The target was shikimate kinase from a Candidatus Bathyarchaeota archaeon, an enzyme that phosphorylates shikimate on the way to the aromatic amino acids. The site took in several helices and the loops between them, mixing exposed hydrophobic side chains with charged ones.

The target sequence: MDRRRAQRRYHVQCSIGCIGGYEALNIALYGFMGVGKTTTGKLLATRLNYEFIDMDTEIEKRMGMPISDVFRVHGEKKFRQIEAQLVEELSRRDRLVIACGGGAIADPDNAEALRGSAKMVYLTASIEEIIRRTSLDNSRPLLDVPNPTEVASSLLEKRKPVYLQYAEATVDTTGRTPDEIALTIMEELK

The starting design, a 64-residue minibinder: MNRAYLNLIKKFIERGGEYAEFFESEAFEIFKKAAEANSGDEEFRKVYELAKAMREKYLKERAQ

All structures and binding effects here were predicted by computation, and none was measured.

Picture the site in three parts. On one side, the binder's first helix lay against target L142, V145, P146, P148 and V151. In the middle, binder F12 and Y19 met target F32 and M33. On the other side, the binder's fourth helix ran along target S68, F71, R72 and E76. Each round mutated the parent sequence, meaning the best design up to that point, and was compared with it.

## Round 1: A34→E

Binder A34, in the third helix, only grazed target D144, V145 and P146. With glutamate there, predicted affinity held level, and the parent sequence stayed. The new side chain found no steady partner, so its charge probably had little to contribute.

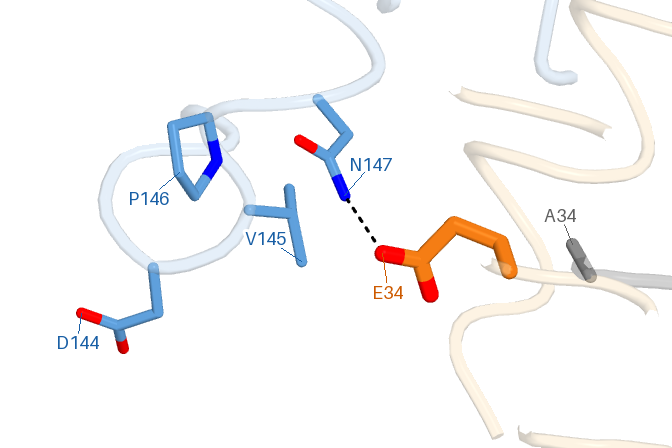
A34→E beside target D144, V145, P146 and N147, with the old side chain gray, the new one orange and the target's residues blue. Only one of the repeated predictions is pictured each time, with dashes for its possible hydrogen bonds; a bond that most other predictions lack is treated as absent in the text.

## Round 2: Y19→F + D41→A

In the binder's second helix, Y19 lay against target F32, M33 and R159 and hydrogen-bonded to the M33 backbone. Binder D41, in a loop, formed a salt bridge with target R140 and touched L142.

The pair ranked about the same and was not kept. Phenylalanine retained the ring's neighbours without the hydrogen bond, while alanine gave up the salt bridge. Neither polar interaction seemed essential, perhaps because water competes for such partners.

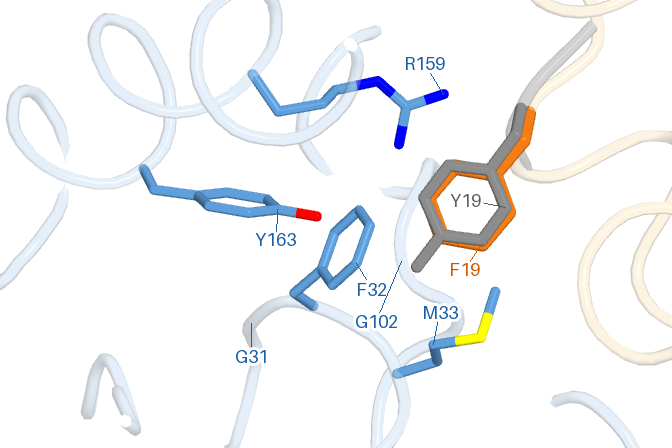
Y19→F among target F32, M33 and R159.

## Round 3: I13→N + A53→D

Binder I13, in the first helix, brushed target S68, and A53, in the fourth, rested against target R72. Computed binding went down sharply, and both mutations were dropped.

The variant could not be placed reliably on the target, leaving no contacts to interpret. Asparagine and aspartate are both poor helix formers and may have unsettled the fold, but their effects could not be separated.

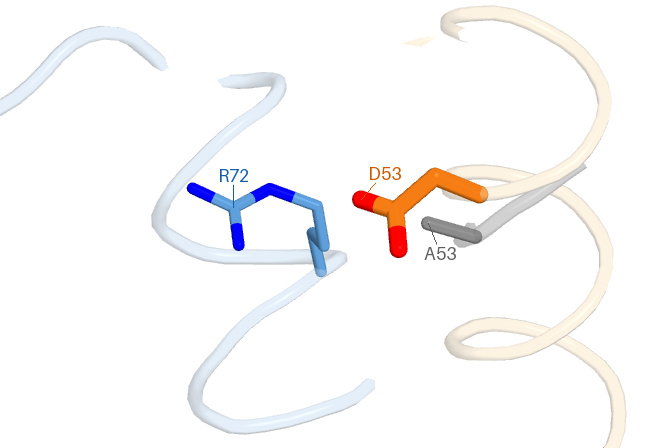
A53→D near target R72, with the variant laid onto the parent's pose.

## Round 4: I30→E + M54→I

Binder I30, in the third helix, touched target P146, while M54, in the fourth, sat against target S68, F71 and R72. Predicted affinity rose, and this variant became the parent sequence.

Both new side chains kept the same partners, so the contacts offered no clear explanation. Isoleucine is less flexible than methionine and may have paid less to settle into place, or glutamate may have suited an exposed position.

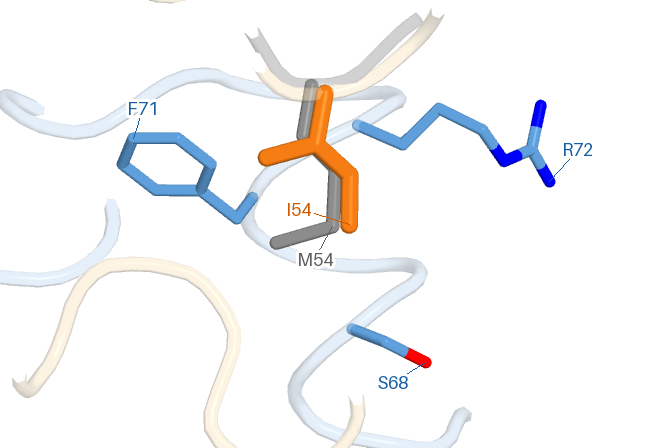
M54→I against target S68, F71 and R72.

## Round 5: E30→F + A37→M

Along the binder's third helix, E30 touched target P146, and A37 just reached target L143 and D144. The variant underperformed in silico and was set aside.

Phenylalanine added target V145 to the P146 contact, methionine found no steady partner, and binder Y5 lost P146. The new ring may have competed with Y5 for that surface, although either mutation could have been responsible.

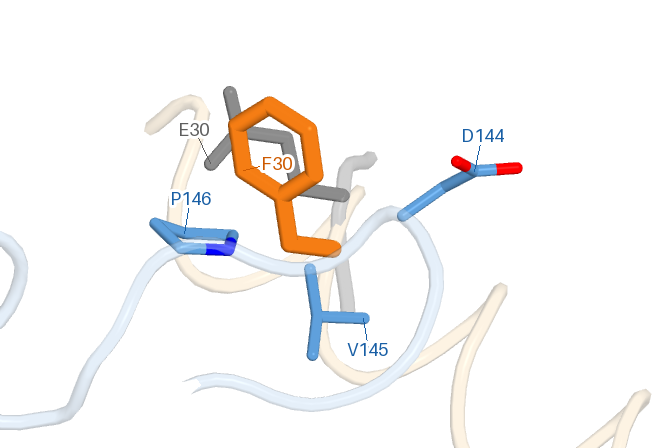
E30→F beside target D144, V145 and P146.

## Round 6: F44→W + R62→E

At opposite ends of the binder's fourth helix, F44 leaned on target L142 and R62 formed a salt bridge with target E76. Computed binding hardly moved, so the parent sequence stood.

Tryptophan met target V145 instead of L142, and glutamate made no lasting contact. One hydrophobic contact may have replaced another, with the peripheral salt bridge worth little.

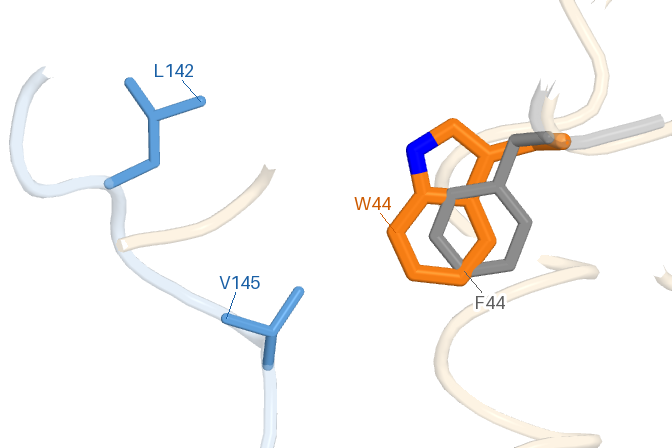
F44→W with target L142 and V145.

## Round 7: R3→E + E61→D

Binder R3, in the opening loop, touched target N138, R140 and L142, bonding to the R140 backbone despite their like charges. Binder E61, in the fourth helix, touched target G75 and bonded to the backbone of E76 and K77.

The ranking was essentially unchanged, and neither mutation went forward. E3 gained a salt bridge with target R140, but both positions lost their backbone hydrogen bonds. Gains and losses may have cancelled.

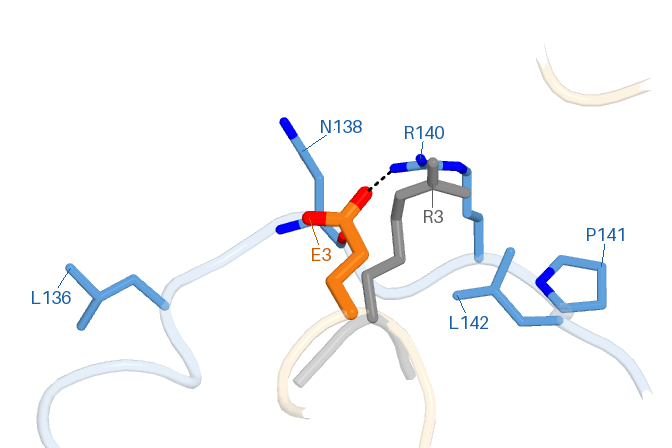
R3→E near target N138, R140 and L142.

## Round 8: E18→D

Binder E18, in the second helix, touched target F79 and G101, hydrogen-bonded with G102 and R159, and sat near the like-charged D56. Shortening it left predicted affinity about level and the parent sequence in place.

Aspartate touched only target R159. Relief from repulsion by target D56 possibly offset the lost contacts.

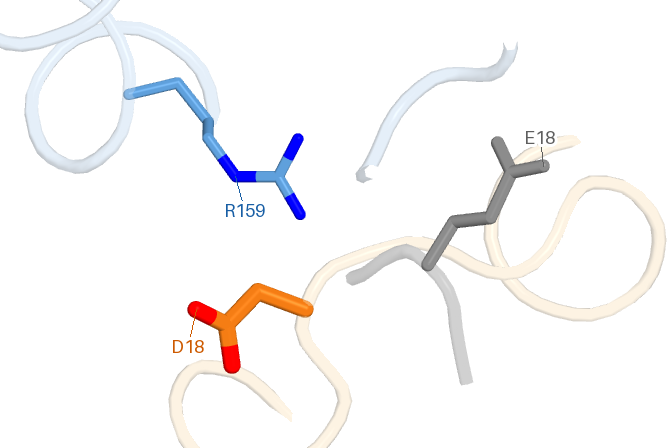
E18→D beside target R159, with the old binder laid onto the new pose.

## Round 9: I54→L

Binder I54 lay against target S68, F71 and R72. Its isomer leucine ranked worse, so isoleucine stayed.

Leucine kept target F71 and R72 but lost S68, and the binder's G17 backbone lost its hydrogen bond to target R80. With size unchanged, the likely issue was shape: branching next to the backbone seemed to fit this surface better.

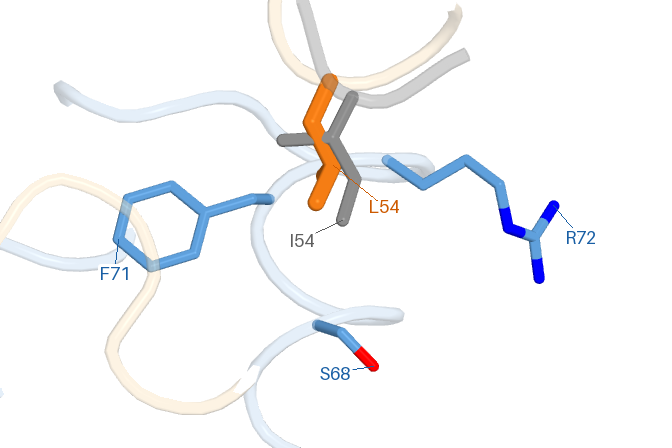
I54→L against target S68, F71 and R72.

## Round 10: N2→T

Near the binder's amino terminus, N2 hydrogen-bonded to the backbone of target N138. Threonine made no real difference to computed binding and was not adopted. It only skimmed target N138, P141 and L142, suggesting that a hydrogen bond from this probably mobile end counted for little.

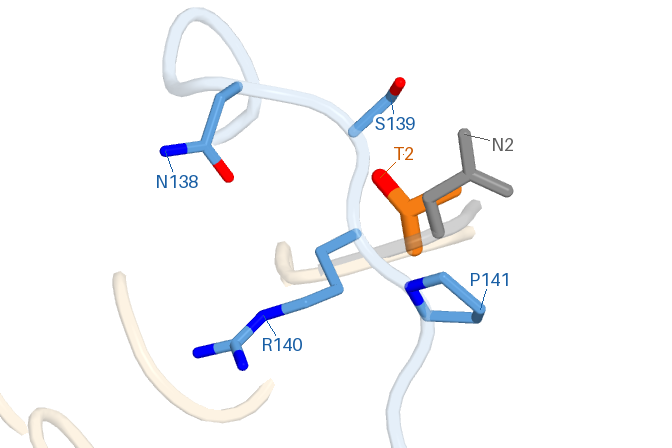
N2→T alongside target N138, S139, R140 and P141.

## Round 11: A4→V

Binder A4, in the first helix, hydrogen-bonded through its backbone to target S135. The variant ranked alongside the parent sequence, which was retained.

Valine touched target S135 and P148, while binder N7 lost S135 and binder L8 lost target I131. The added bulk apparently redistributed contacts without improving the fit.

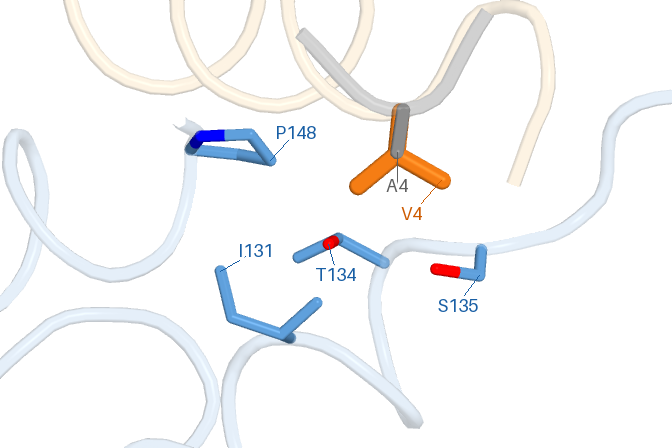
A4→V among target I131, T134, S135 and P148.

## Round 12: N7→Y

Also in the first helix, binder N7 touched target S135 and bonded to the L136 backbone. Predicted affinity fell steeply, and asparagine was kept.

No dependable binding arrangement emerged. Other variants had lost that hydrogen bond at no evident cost, so the likelier trouble was a large ring crowding the target's loop.

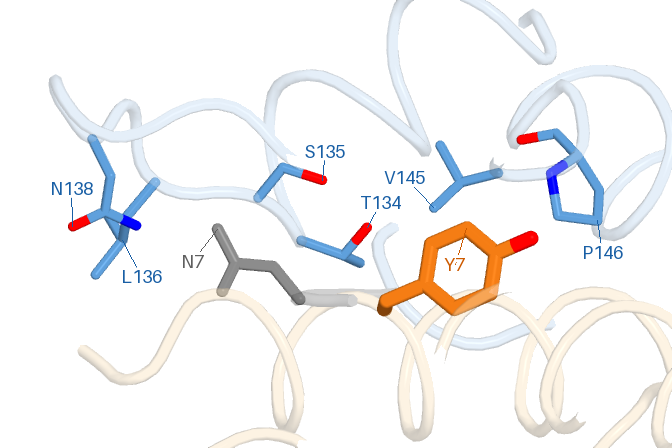
N7→Y near target T134, S135 and L136, with the variant laid onto the parent's pose.

## Round 13: Y5→Q + G16→A

Binder Y5, in the first helix, covered target V145, P146 and P148. Binder G16, opening the second helix, made only glancing contact with target I67, S68 and F71. This variant outperformed the parent sequence in silico and replaced it.

The binder shifted on the target, with alanine settling against F71 and glutamine keeping V145 and P148 but losing P146. Alanine's methyl group could have added hydrophobic contact and steadied the helix, though this round alone could not assign credit.

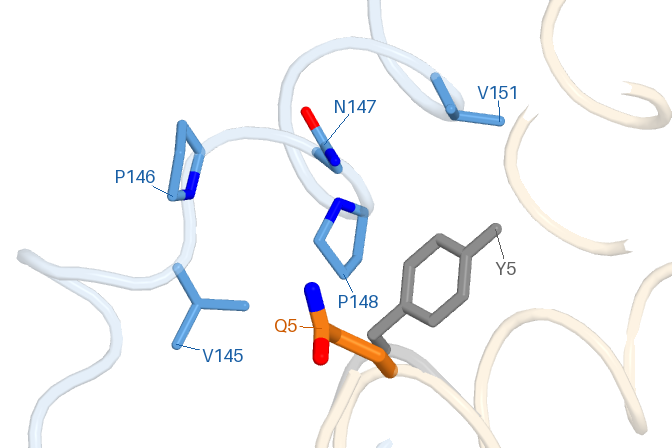
Y5→Q beside target V145, P146 and P148.

## Round 14: Q5→Y

Binder Q5 touched target V145 and P148, and this mutation restored tyrosine while retaining A16. Computed binding went up, giving a new parent sequence.

Tyrosine regained target P146, plausibly because aromatic rings sit well against prolines, and binder L8 picked up target M33, V151 and A152. The result also pointed to G16→A as the source of the previous gain, since it was now the only difference from the round 4 design.

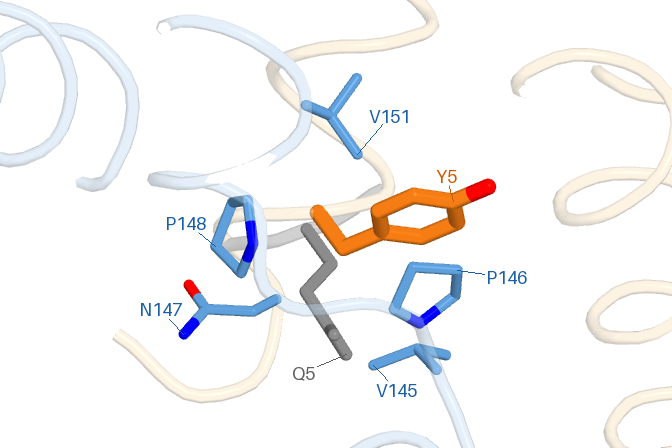
Q5→Y beside target V145, P146 and P148.

## Round 15: R3→H + Y19→M

Binder R3 lay along target S139, R140 and L142, and binder Y19 against target F32, M33 and R159, each also bonding to the target backbone. The combination ranked far worse and was discarded.

Its position on the target was too uncertain to read. Earlier variants had tolerated glutamate at binder position 3 and phenylalanine at 19, making loss of the central aromatic ring a reasonable but unproven suspect.

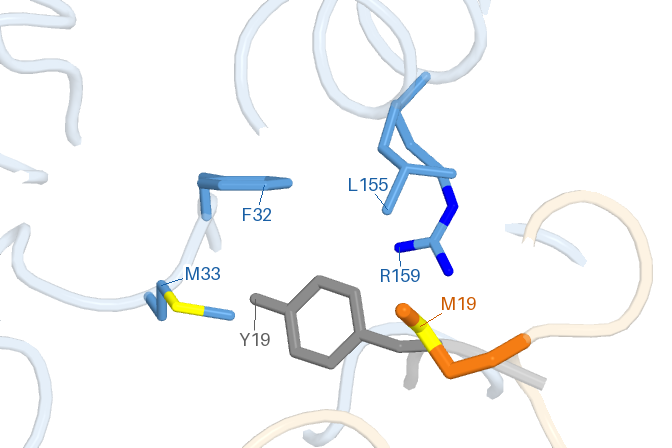
Y19→M among target F32, M33, L155 and R159, with the variant laid onto the parent's pose.

## Round 16: Y5→L + A20→P

Binder Y5 covered target V145, P146 and P148, and A20, in the second helix, touched target F71. Predicted affinity stayed roughly where it was, and the parent sequence remained.

Leucine kept both target prolines, and binder P20 touched target E76 instead of F71. A hydrophobic side chain may have sufficed at position 5, and proline may have been tolerable so early in a helix.

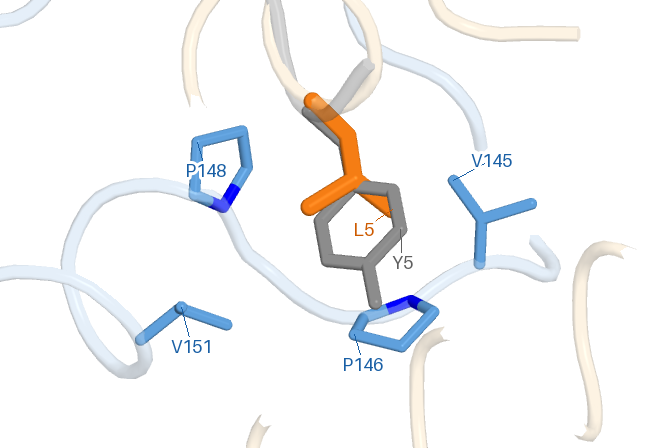
Y5→L with target V145, P146, P148 and V151.

## Round 17: A4→Y + E30→Q

In this parent sequence, binder A4 lightly brushed target S135 and P148, and binder E30 just reached target P146. Together, the mutations were expected to hurt binding, and neither was kept.

Tyrosine contacted target I131, S135 and P148, while glutamine only grazed P146 and V151. These added contacts did not explain the decline. Both variants that replaced E30 ranked worse, but each carried another mutation.

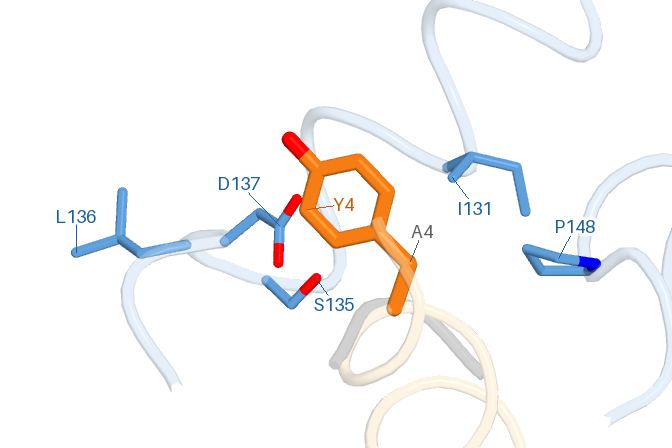
A4→Y near target I131, S135 and P148.

## Round 18: A16→E + A53→L

Binder A16 rested against target F71, and binder A53 against target R72. Computed binding dropped a long way, leaving the parent sequence unchanged.

Glutamate still touched target F71, but leucine had no steady partner and binder A20 lost F71. A charge beside that hydrophobic ring, or excess bulk at either position, could have spoiled the fit.

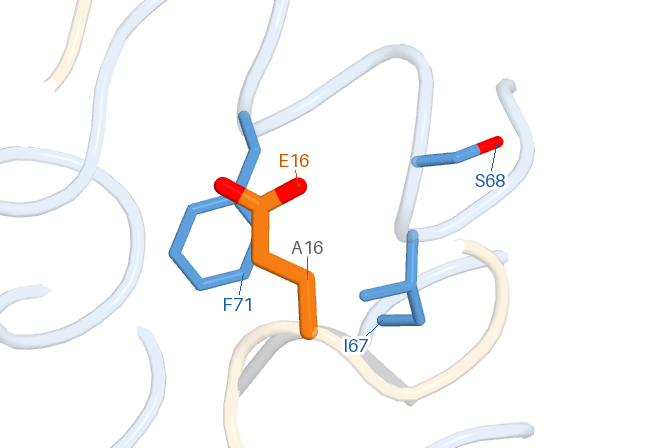
A16→E beside target I67, S68 and F71.

## The resulting design

The best design overall came from round 14: MNRAYLNLIKKFIERAGEYAEFFESEAFEEFKKAAEANSGDEEFRKVYELAKAIREKYLKERAQ

It carried G16→A + I30→E + M54→I, ranked far better than the start, and had a confidently predicted interface.

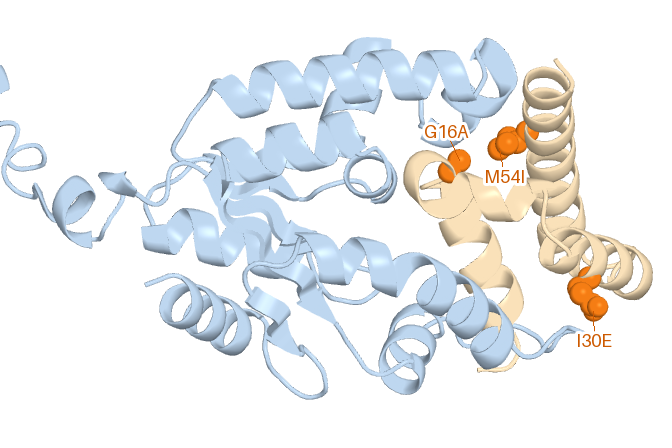
The whole final complex, with the target pale blue, the binder pale orange and side chains differing from the start as orange spheres.

So what did this target want from a binder? Around target S68, F71 and R72, the predictions favored compact nonpolar side chains: alanine over glycine at binder position 16, and isoleucine over leucine at 54. They also favored keeping A53, although it was only ever changed alongside another residue.

In the middle, binder L8, F12 and Y19 gathered around target M33, and the predictions favored designs with an aromatic ring at 19, its hydroxyl apparently optional. Over target P146 and P148, they preferred tyrosine to glutamine at binder position 5, with leucine tolerated in one pairing. Glutamate at binder position 30 accompanied the better designs, but its own contribution was never isolated.

The predictions argued against a bulky ring at binder position 7 and, less certainly, against a polar residue at 13 or charge and bulk at 16 and 53. Variants that made or broke peripheral salt bridges, with target R140 or E76, ranked about level with their parents. Above all, the predictions favored a close fit to the target's hydrophobic patches, which larger side chains and extra contacts did not guarantee.